# Design Notebook: A Minibinder for a DUF7024 Domain of *Pseudomonas syringae*

The target was a DUF7024 domain-containing protein from *Pseudomonas syringae*, possibly one domain of a longer chain.

Target sequence: MIKASGLSHPESWGAWSDRGDIVFRFAKPLPSKFQLVLTAKAFGPNVDKPFEVLVGHRSYPVKLTADNASYTLDIVNVDSADVLTIKVPLPTSPKQLGMSKDDRTLGIGLDQLEIRKVE

The site combined strand residues I2 to S5 and D111 to R116 with two loop stretches, G6 to W13 and F26 to P31. It was mixed in character: greasy at M1, I2 and L7, rich in proline at P10, P29 and P31, basic at K3, R19 and K28, and acidic at D111 and E114.

The binder was an 83-residue minibinder. Its first helix lay along the target's I2 to P10 region, and its first strand paired with the target's L113 and I115. Each step below tested one or more substitutions on the template, meaning the best design so far. All structures and all binding outcomes were computed from predicted models; nothing was measured.

Starting design, the first template: DETAFERMLNRVIEEAAAYDPDGDGLVTLKIRFDEATKTYVFTFSYPDGKEVIFEVEEDKDGKFTLVSKKVLTPEEAAAAAAQ

## Step 1: V27→P

V27 opened the binder's first strand. V27→P scored level with the template in silico, so the template stayed. V27 had paired with the target's I115, backbone to backbone. Proline has no backbone N-H to give, and that pairing disappeared, leaving only a faint contact with the target's L113. The binder's L26 moved from R116 and K117 to the target's F26, while R32 gained contact with G14; these shifts may have offset the loss.

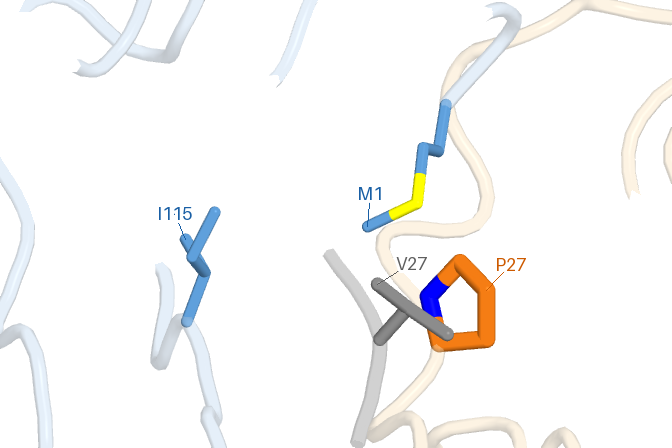
Close-up of V27→P with the target's M1 and I115; old side chain gray, new one orange, target residues blue. These views use one predicted model apiece and draw its polar contacts as dashes; some don't hold up in repeat predictions, and the text doesn't count them.

## Step 2: G23→E and G25→W

Both substitutions fell in the binder loop before strand 1. Together they scored below the template, which was kept. E23 touched the target's K28 as lightly as G23 had. W25 spread over the target's F26, K28, P29, L30 and P31, where G25 had made only slight contacts. In the same model, the binder's L26 lost P31, I115 and R116. The bulky tryptophan perhaps gained its surface at L26's expense, though the pair cannot be separated.

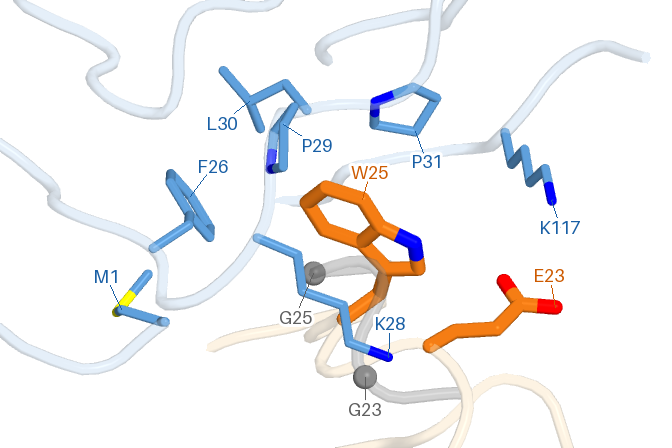
Close-up of G25→W and G23→E with the target's M1, F26, K28, P29, L30, P31 and K117.

## Step 3: F33→Y

F33 sat in strand 1 beside the target's E11. F33→Y left predicted binding essentially unchanged, and the template was retained. Tyrosine kept both the backbone pairing with E11 and the side-chain contact there. The added hydroxyl found no listed partner, which fits the flat result.

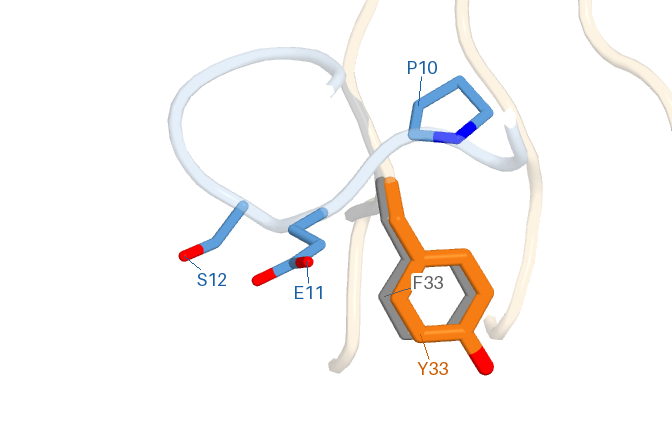
Close-up of F33→Y with the target's P10, E11 and S12.

## Step 4: E6→H and G23→T

E6 was on helix 1, and G23 was in the loop before strand 1. The double substitution was disfavored by the calculation, so the template did not change. E6's side chain had bonded to the backbone of the target's G6 and formed a salt bridge with R19. H6 kept the G6 bond, added one to L7's backbone and touched S5 and L7, but the salt bridge was gone. T23 gained hydrogen bonds to K28, while V27 lost its pairing with I115. Losing the acid opposite a basic residue is a plausible cost, but the two substitutions were not tested apart.

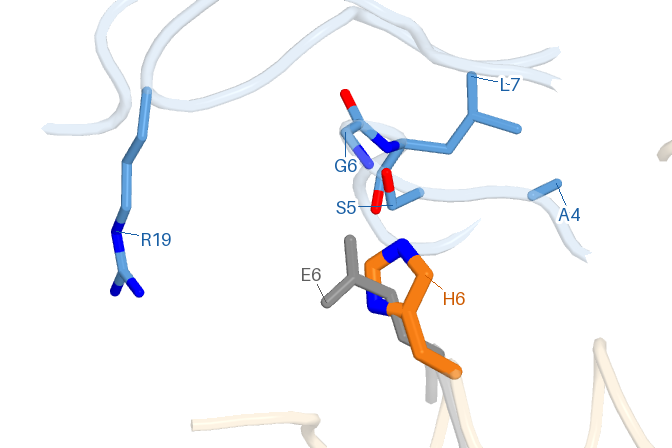
Close-up of E6→H with the target's A4, S5, G6, L7 and R19.

## Step 5: D24→V and L26→M

These neighbors lay at the end of the same binder loop. The modelled interface deteriorated, and the template stood. V24 settled against the target's F26, K28, L30 and P31, where D24 had made only glancing contacts. M26 held on to I115 and R116 but gave up P31 and K117. The extra greasy contact at position 24 evidently did not pay for the whole change; which substitution did the harm remains open.

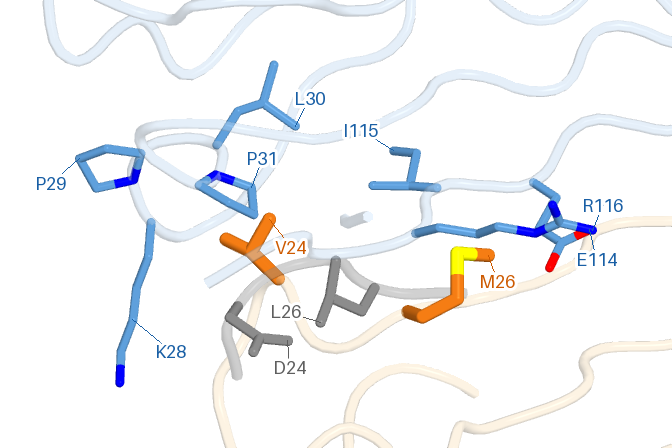
Close-up of L26→M and D24→V with the target's K28, P29, L30, P31, E114, I115 and R116.

## Step 6: A17→L

A17 was on helix 1, grazing the target's M1 and I2. A17→L was predicted to diminish binding, so A17 remained in the template. Leucine made a firmer contact with I2, and the binder's R32 gained a side-chain bond to W13's backbone, yet L26 lost R116. The larger side chain may have been too bulky for this spot.

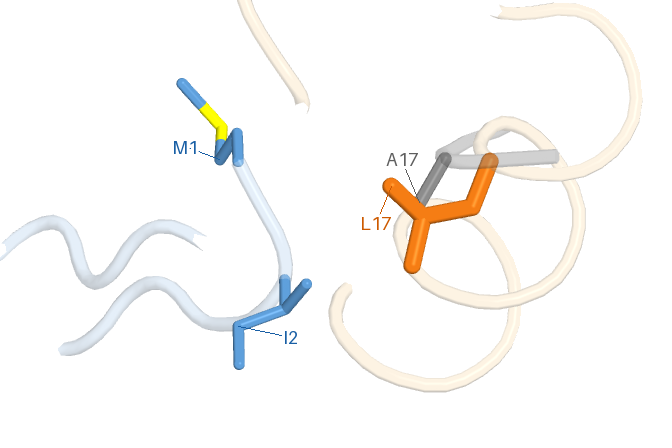
Close-up of A17→L with the target's M1 and I2.

## Step 7: T3→Q

T3 sat in the loop ahead of helix 1, lightly touching the target's R19. T3→Q performed on a par with the template in silico, and nothing was carried forward. Q3 had no lasting contact with the target. Elsewhere, the binder's E6 reached S5 and R32 bonded to W13's backbone, but L26 left P31 and E2 came near the like-charged D18. Little was at stake at position 3 itself.

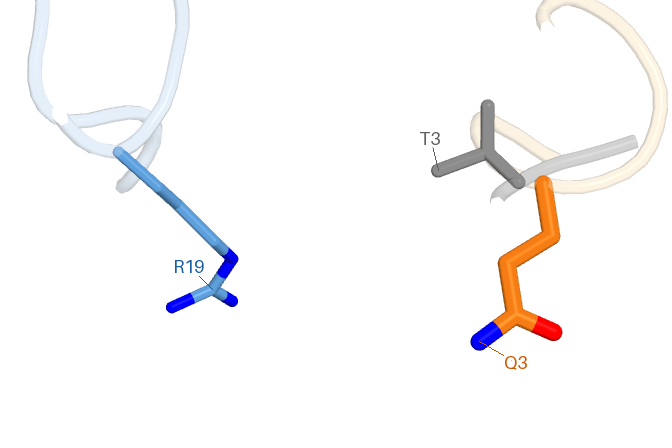
Close-up of T3→Q with the target's R19.

## Step 8: I13→F and D24→Y

I13 was on helix 1, facing the target's first strand; D24 was in the loop. The pair underperformed the template in silico and was dropped. F13 touched the same four target residues as I13: M1, I2, K3 and A4. Y24 leaned on P31, while the binder's L26 lost P31 and T28 lost E114. The contacts at position 13 do not explain the drop, and the pairing leaves its source unresolved.

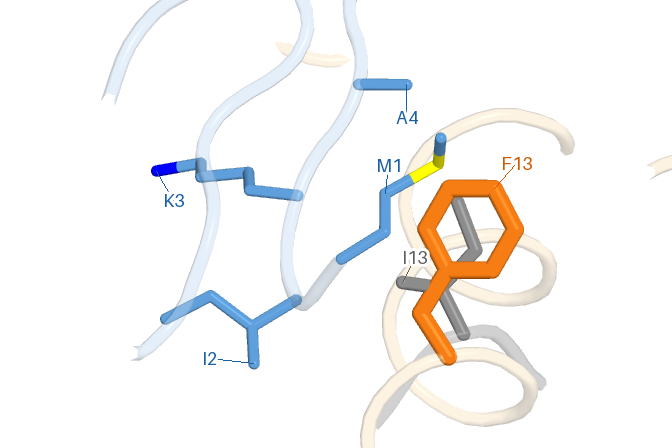
Close-up of I13→F with the target's M1, I2, K3 and A4.

## Step 9: K30→Q

K30 lay in strand 1, near the target's D111 and Q112. K30→Q produced no meaningful change in the computed score, so the lysine stayed. Glutamine made the same light contacts, and L26 lost P31. Removing the positive charge near D111 cost little, perhaps because K30 formed no salt bridge there in the template.

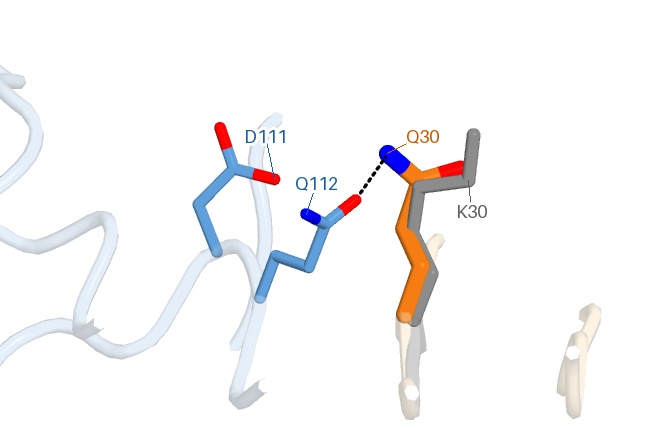
Close-up of K30→Q with the target's D111 and Q112.

## Step 10: N10→S

N10 was on helix 1, against the target's K3 and A4. N10→S outperformed the template in silico and became the new template. Serine kept the contact with K3 and the side-chain bond to A4's backbone. The binder's E6 now also touched S5, and L9 reached A4, though L26 lost P31. The smaller polar side chain may have let the helix sit more snugly, but the contacts at position 10 were unchanged and give no firm explanation.

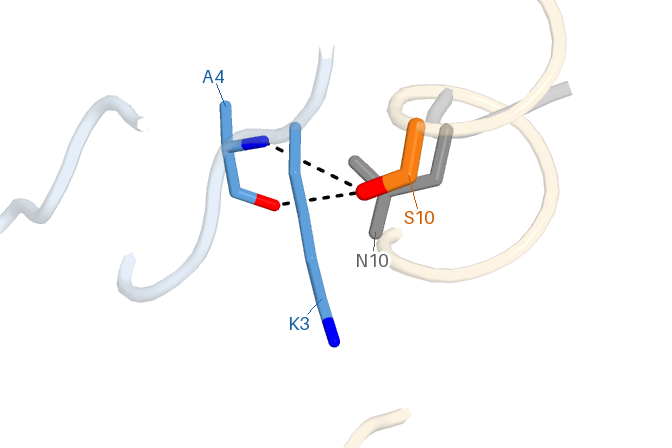
Close-up of N10→S with the target's K3 and A4.

## Step 11: G25→N and F33→A

This step paired a loop substitution with one in strand 1. The result was level with the template, which therefore stayed. N25 touched the target's F26 and bonded through its side chain to the backbones of K28 and P29. A33 kept the backbone pairing with E11 and touched P10 and E11. Against that, I13 lost K3 and A4, and Y40 lost H9. Gains and losses may have balanced, but neither substitution was scored alone.

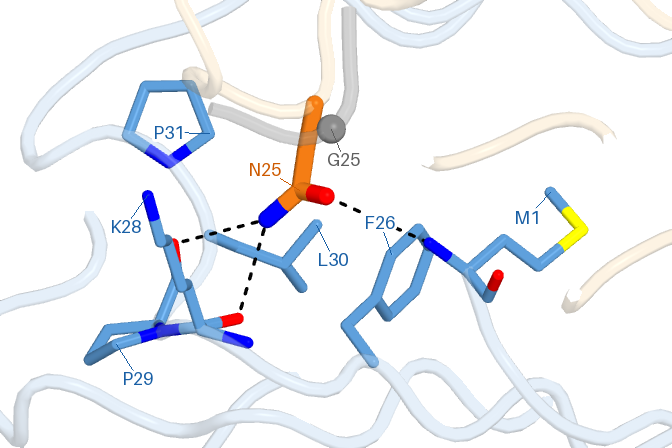
Close-up of G25→N with the target's M1, F26, K28, P29, L30 and P31.

## Step 12: Y40→F

Y40 was in strand 2, facing the target's H9 and P10. Y40→F barely moved the prediction, and Y40 was kept. Phenylalanine retained both contacts. The tyrosine hydroxyl had no listed hydrogen bond to the target, so its removal would be expected to matter little.

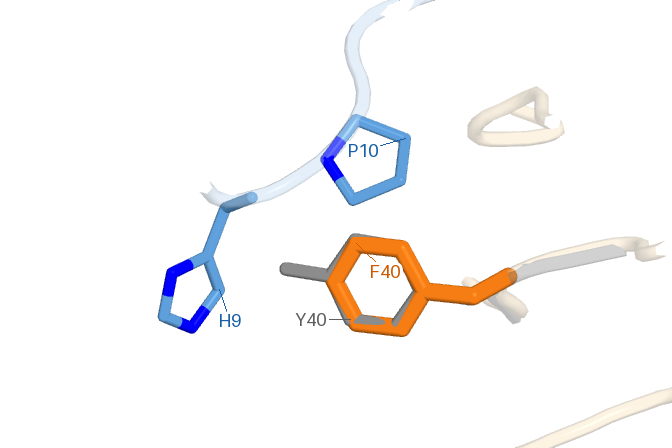
Close-up of Y40→F with the target's H9 and P10.

## Step 13: R32→D

R32, in strand 1, touched the target's W13 and D111, with a salt bridge to D111 and a side-chain bond to its backbone. R32→D scored far below the template and was rejected. Every one of those contacts vanished, and D32 faced the like-charged D111. The binder's K30 formed its own salt bridge with D111, but this did not rescue the score. Reversing the charge beside an acid is the likely reason.

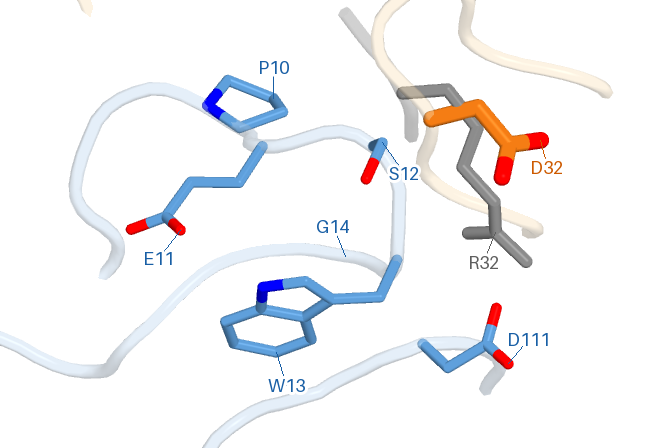
Close-up of R32→D with the target's P10, E11, S12, W13, G14 and D111.

## Step 14: Y40→S

At position 40 again, Y40→S also came out about even with the template in the calculation, and tyrosine stayed. S40 kept P10 but lost H9. The binder's F33 and F42 took up contact with P10, and I31 paired with D111 through the backbone, while R32's side chain lost some contact with D111. The aromatic ring appeared dispensable here, possibly because its neighbors covered P10.

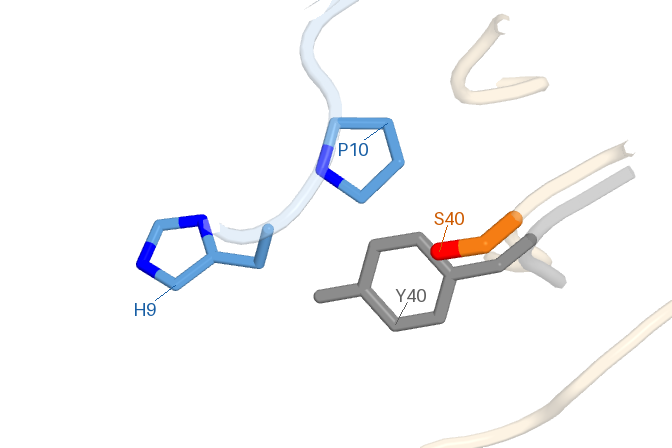
Close-up of Y40→S with the target's H9 and P10.

## Step 15: I13→W

Tested alone, I13→W was disfavored by the calculation, leaving the template as it was. W13 of the binder kept I2 and A4, reached the target's F24 and F26, and gave up M1 and K3. The binder's E14 gained contacts with M1 and I2. More aromatic contact did not help, perhaps because so large a side chain forced the helix to adjust.

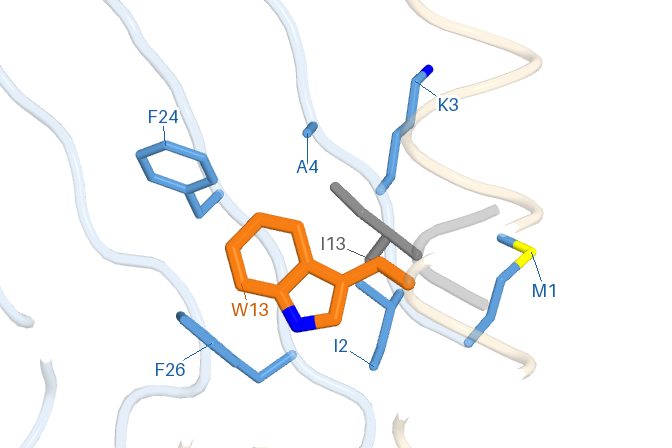
Close-up of I13→W with the target's M1, I2, K3, A4, F24 and F26.

## Step 16: E6→Y and R32→K

The pair was predicted to diminish binding severely, and the template was unchanged. Y6 touched the target's G6 and L7 and bonded to L7's backbone, but the R19 salt bridge was lost. K32 kept a positive charge yet lost its contacts with W13 and D111, brushing P10, E11, S12 and G14 instead. Charge alone apparently did not replace arginine's contacts, though E6→Y may share the blame.

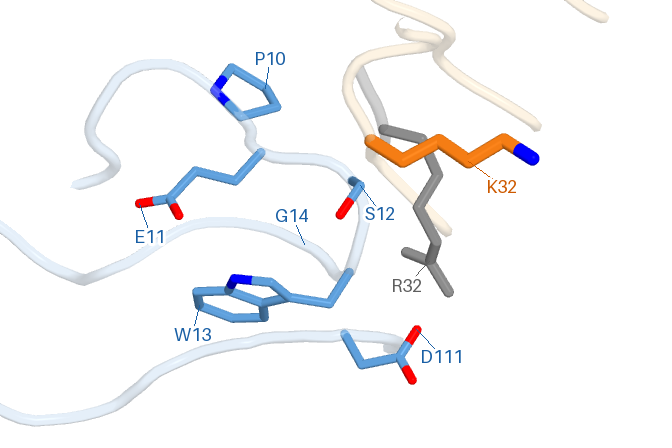
Close-up of R32→K with the target's P10, E11, S12, W13, G14 and D111.

## Step 17: E6→M and R32→T

This combination scored below the template and was set aside. M6 lay against the target's A4, S5 and L7, without E6's hydrogen bond or salt bridge. T32 touched only S12. K30 formed a salt bridge with D111, again without restoring the score. Two charged side chains had been replaced by uncharged ones, a probable but undivided cost.

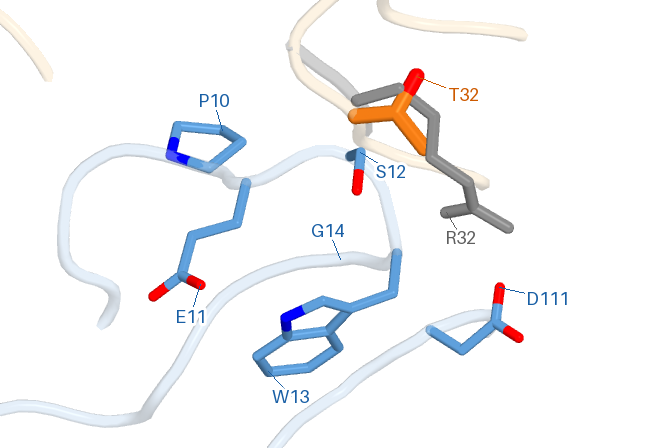
Close-up of R32→T with the target's P10, E11, S12, W13, G14 and D111.

## Step 18: E6→Q and R32→Y

Here too the modelled interface deteriorated, and both original residues stayed. Q6 bonded to L7's backbone but lost the salt bridge with R19. Y32 made only slight contacts with P10, E11, S12 and G14. The binder's S10 also lost K3 and A4. An aromatic ring did not stand in for arginine near D111, although position 6 had changed as well.

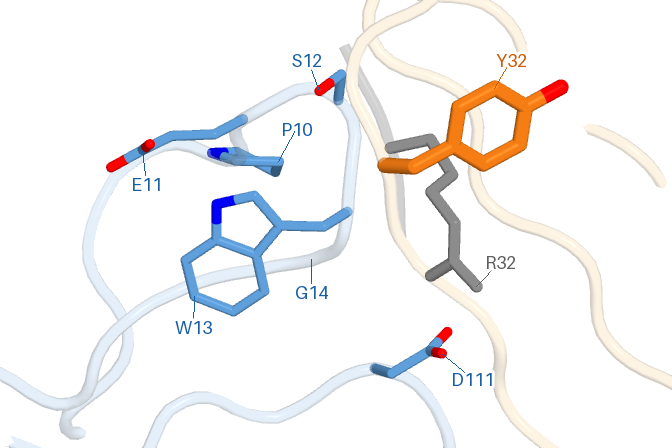
Close-up of R32→Y with the target's P10, E11, S12, W13, G14 and D111.

## Step 19: I13→A and E14→R

These neighbors sat on helix 1 above the target's first strand. Together they were predicted to boost binding, and both entered the template. A13 kept M1 and I2 but released K3 and A4. R14 lay against I2, which E14 had only grazed. The binder's D22 gained a backbone bond to K28, and E58 a side-chain bond to H9. A small residue beside a long one may have suited this surface better, but credit cannot be divided between them.

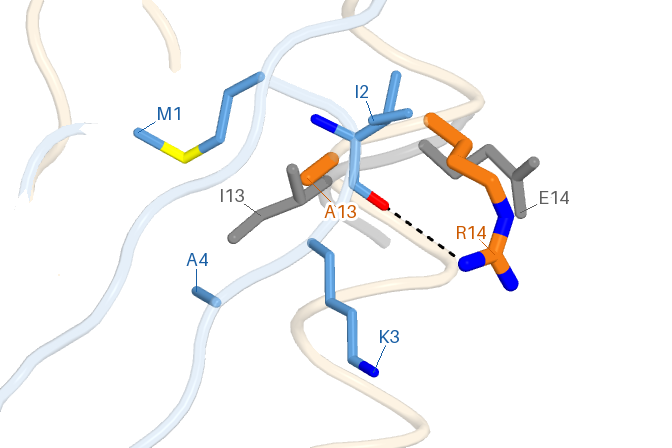
Close-up of I13→A and E14→R with the target's M1, I2, K3 and A4.

## The final design

The overall best was the step 19 design, carrying N10→S, I13→A and E14→R. It scored far above the starting design in silico, with a confidently predicted interface.

Final sequence: DETAFERMLSRVAREAAAYDPDGDGLVTLKIRFDEATKTYVFTFSYPDGKEVIFEVEEDKDGKFTLVSKKVLTPEEAAAAAAQ

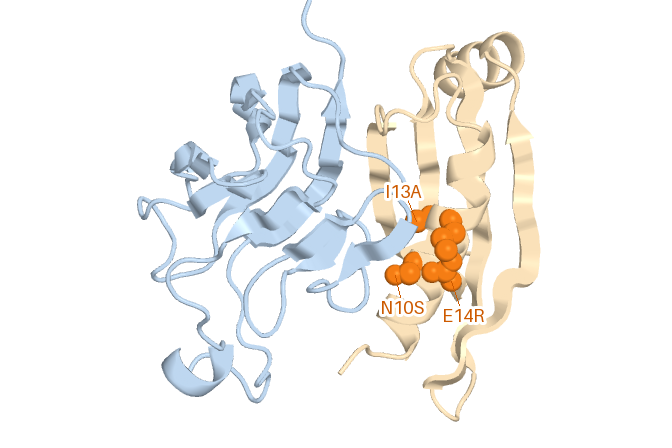
The whole final complex, target pale blue and binder pale orange, with the side chains that differ from the start as orange spheres.

## What this target wants from a binder

The predictions favored arginine at position 32, where it met the target's D111 and W13. Aspartate alone was heavily penalized; lysine, threonine and tyrosine also lost ground, though always alongside a change at E6. A hydrogen-bonding acid at position 6 looked worth keeping, but no variant isolated it, and its salt bridge with R19 was absent from the final model.

Along helix 1, the calculation favored a small polar residue at position 10 and a small one at 17. At 13, tryptophan alone scored worse, while alanine did well together with R14. Greater bulk was therefore no safe route to a better score.

Strand 1 paired with the target's E11, L113 and I115 through its backbone. Position 33 tolerated tyrosine, and alanine when paired with N25; even proline at 27 was neutral. Positions 3, 30 and 40 were also forgiving.

In the loop from 23 to 26, added greasy or aromatic contact with the target's prolines never accompanied a gain, though every such test was a combination. The predictions favored keeping L26 and avoiding bulk nearby, as well as avoiding negative charge near D111.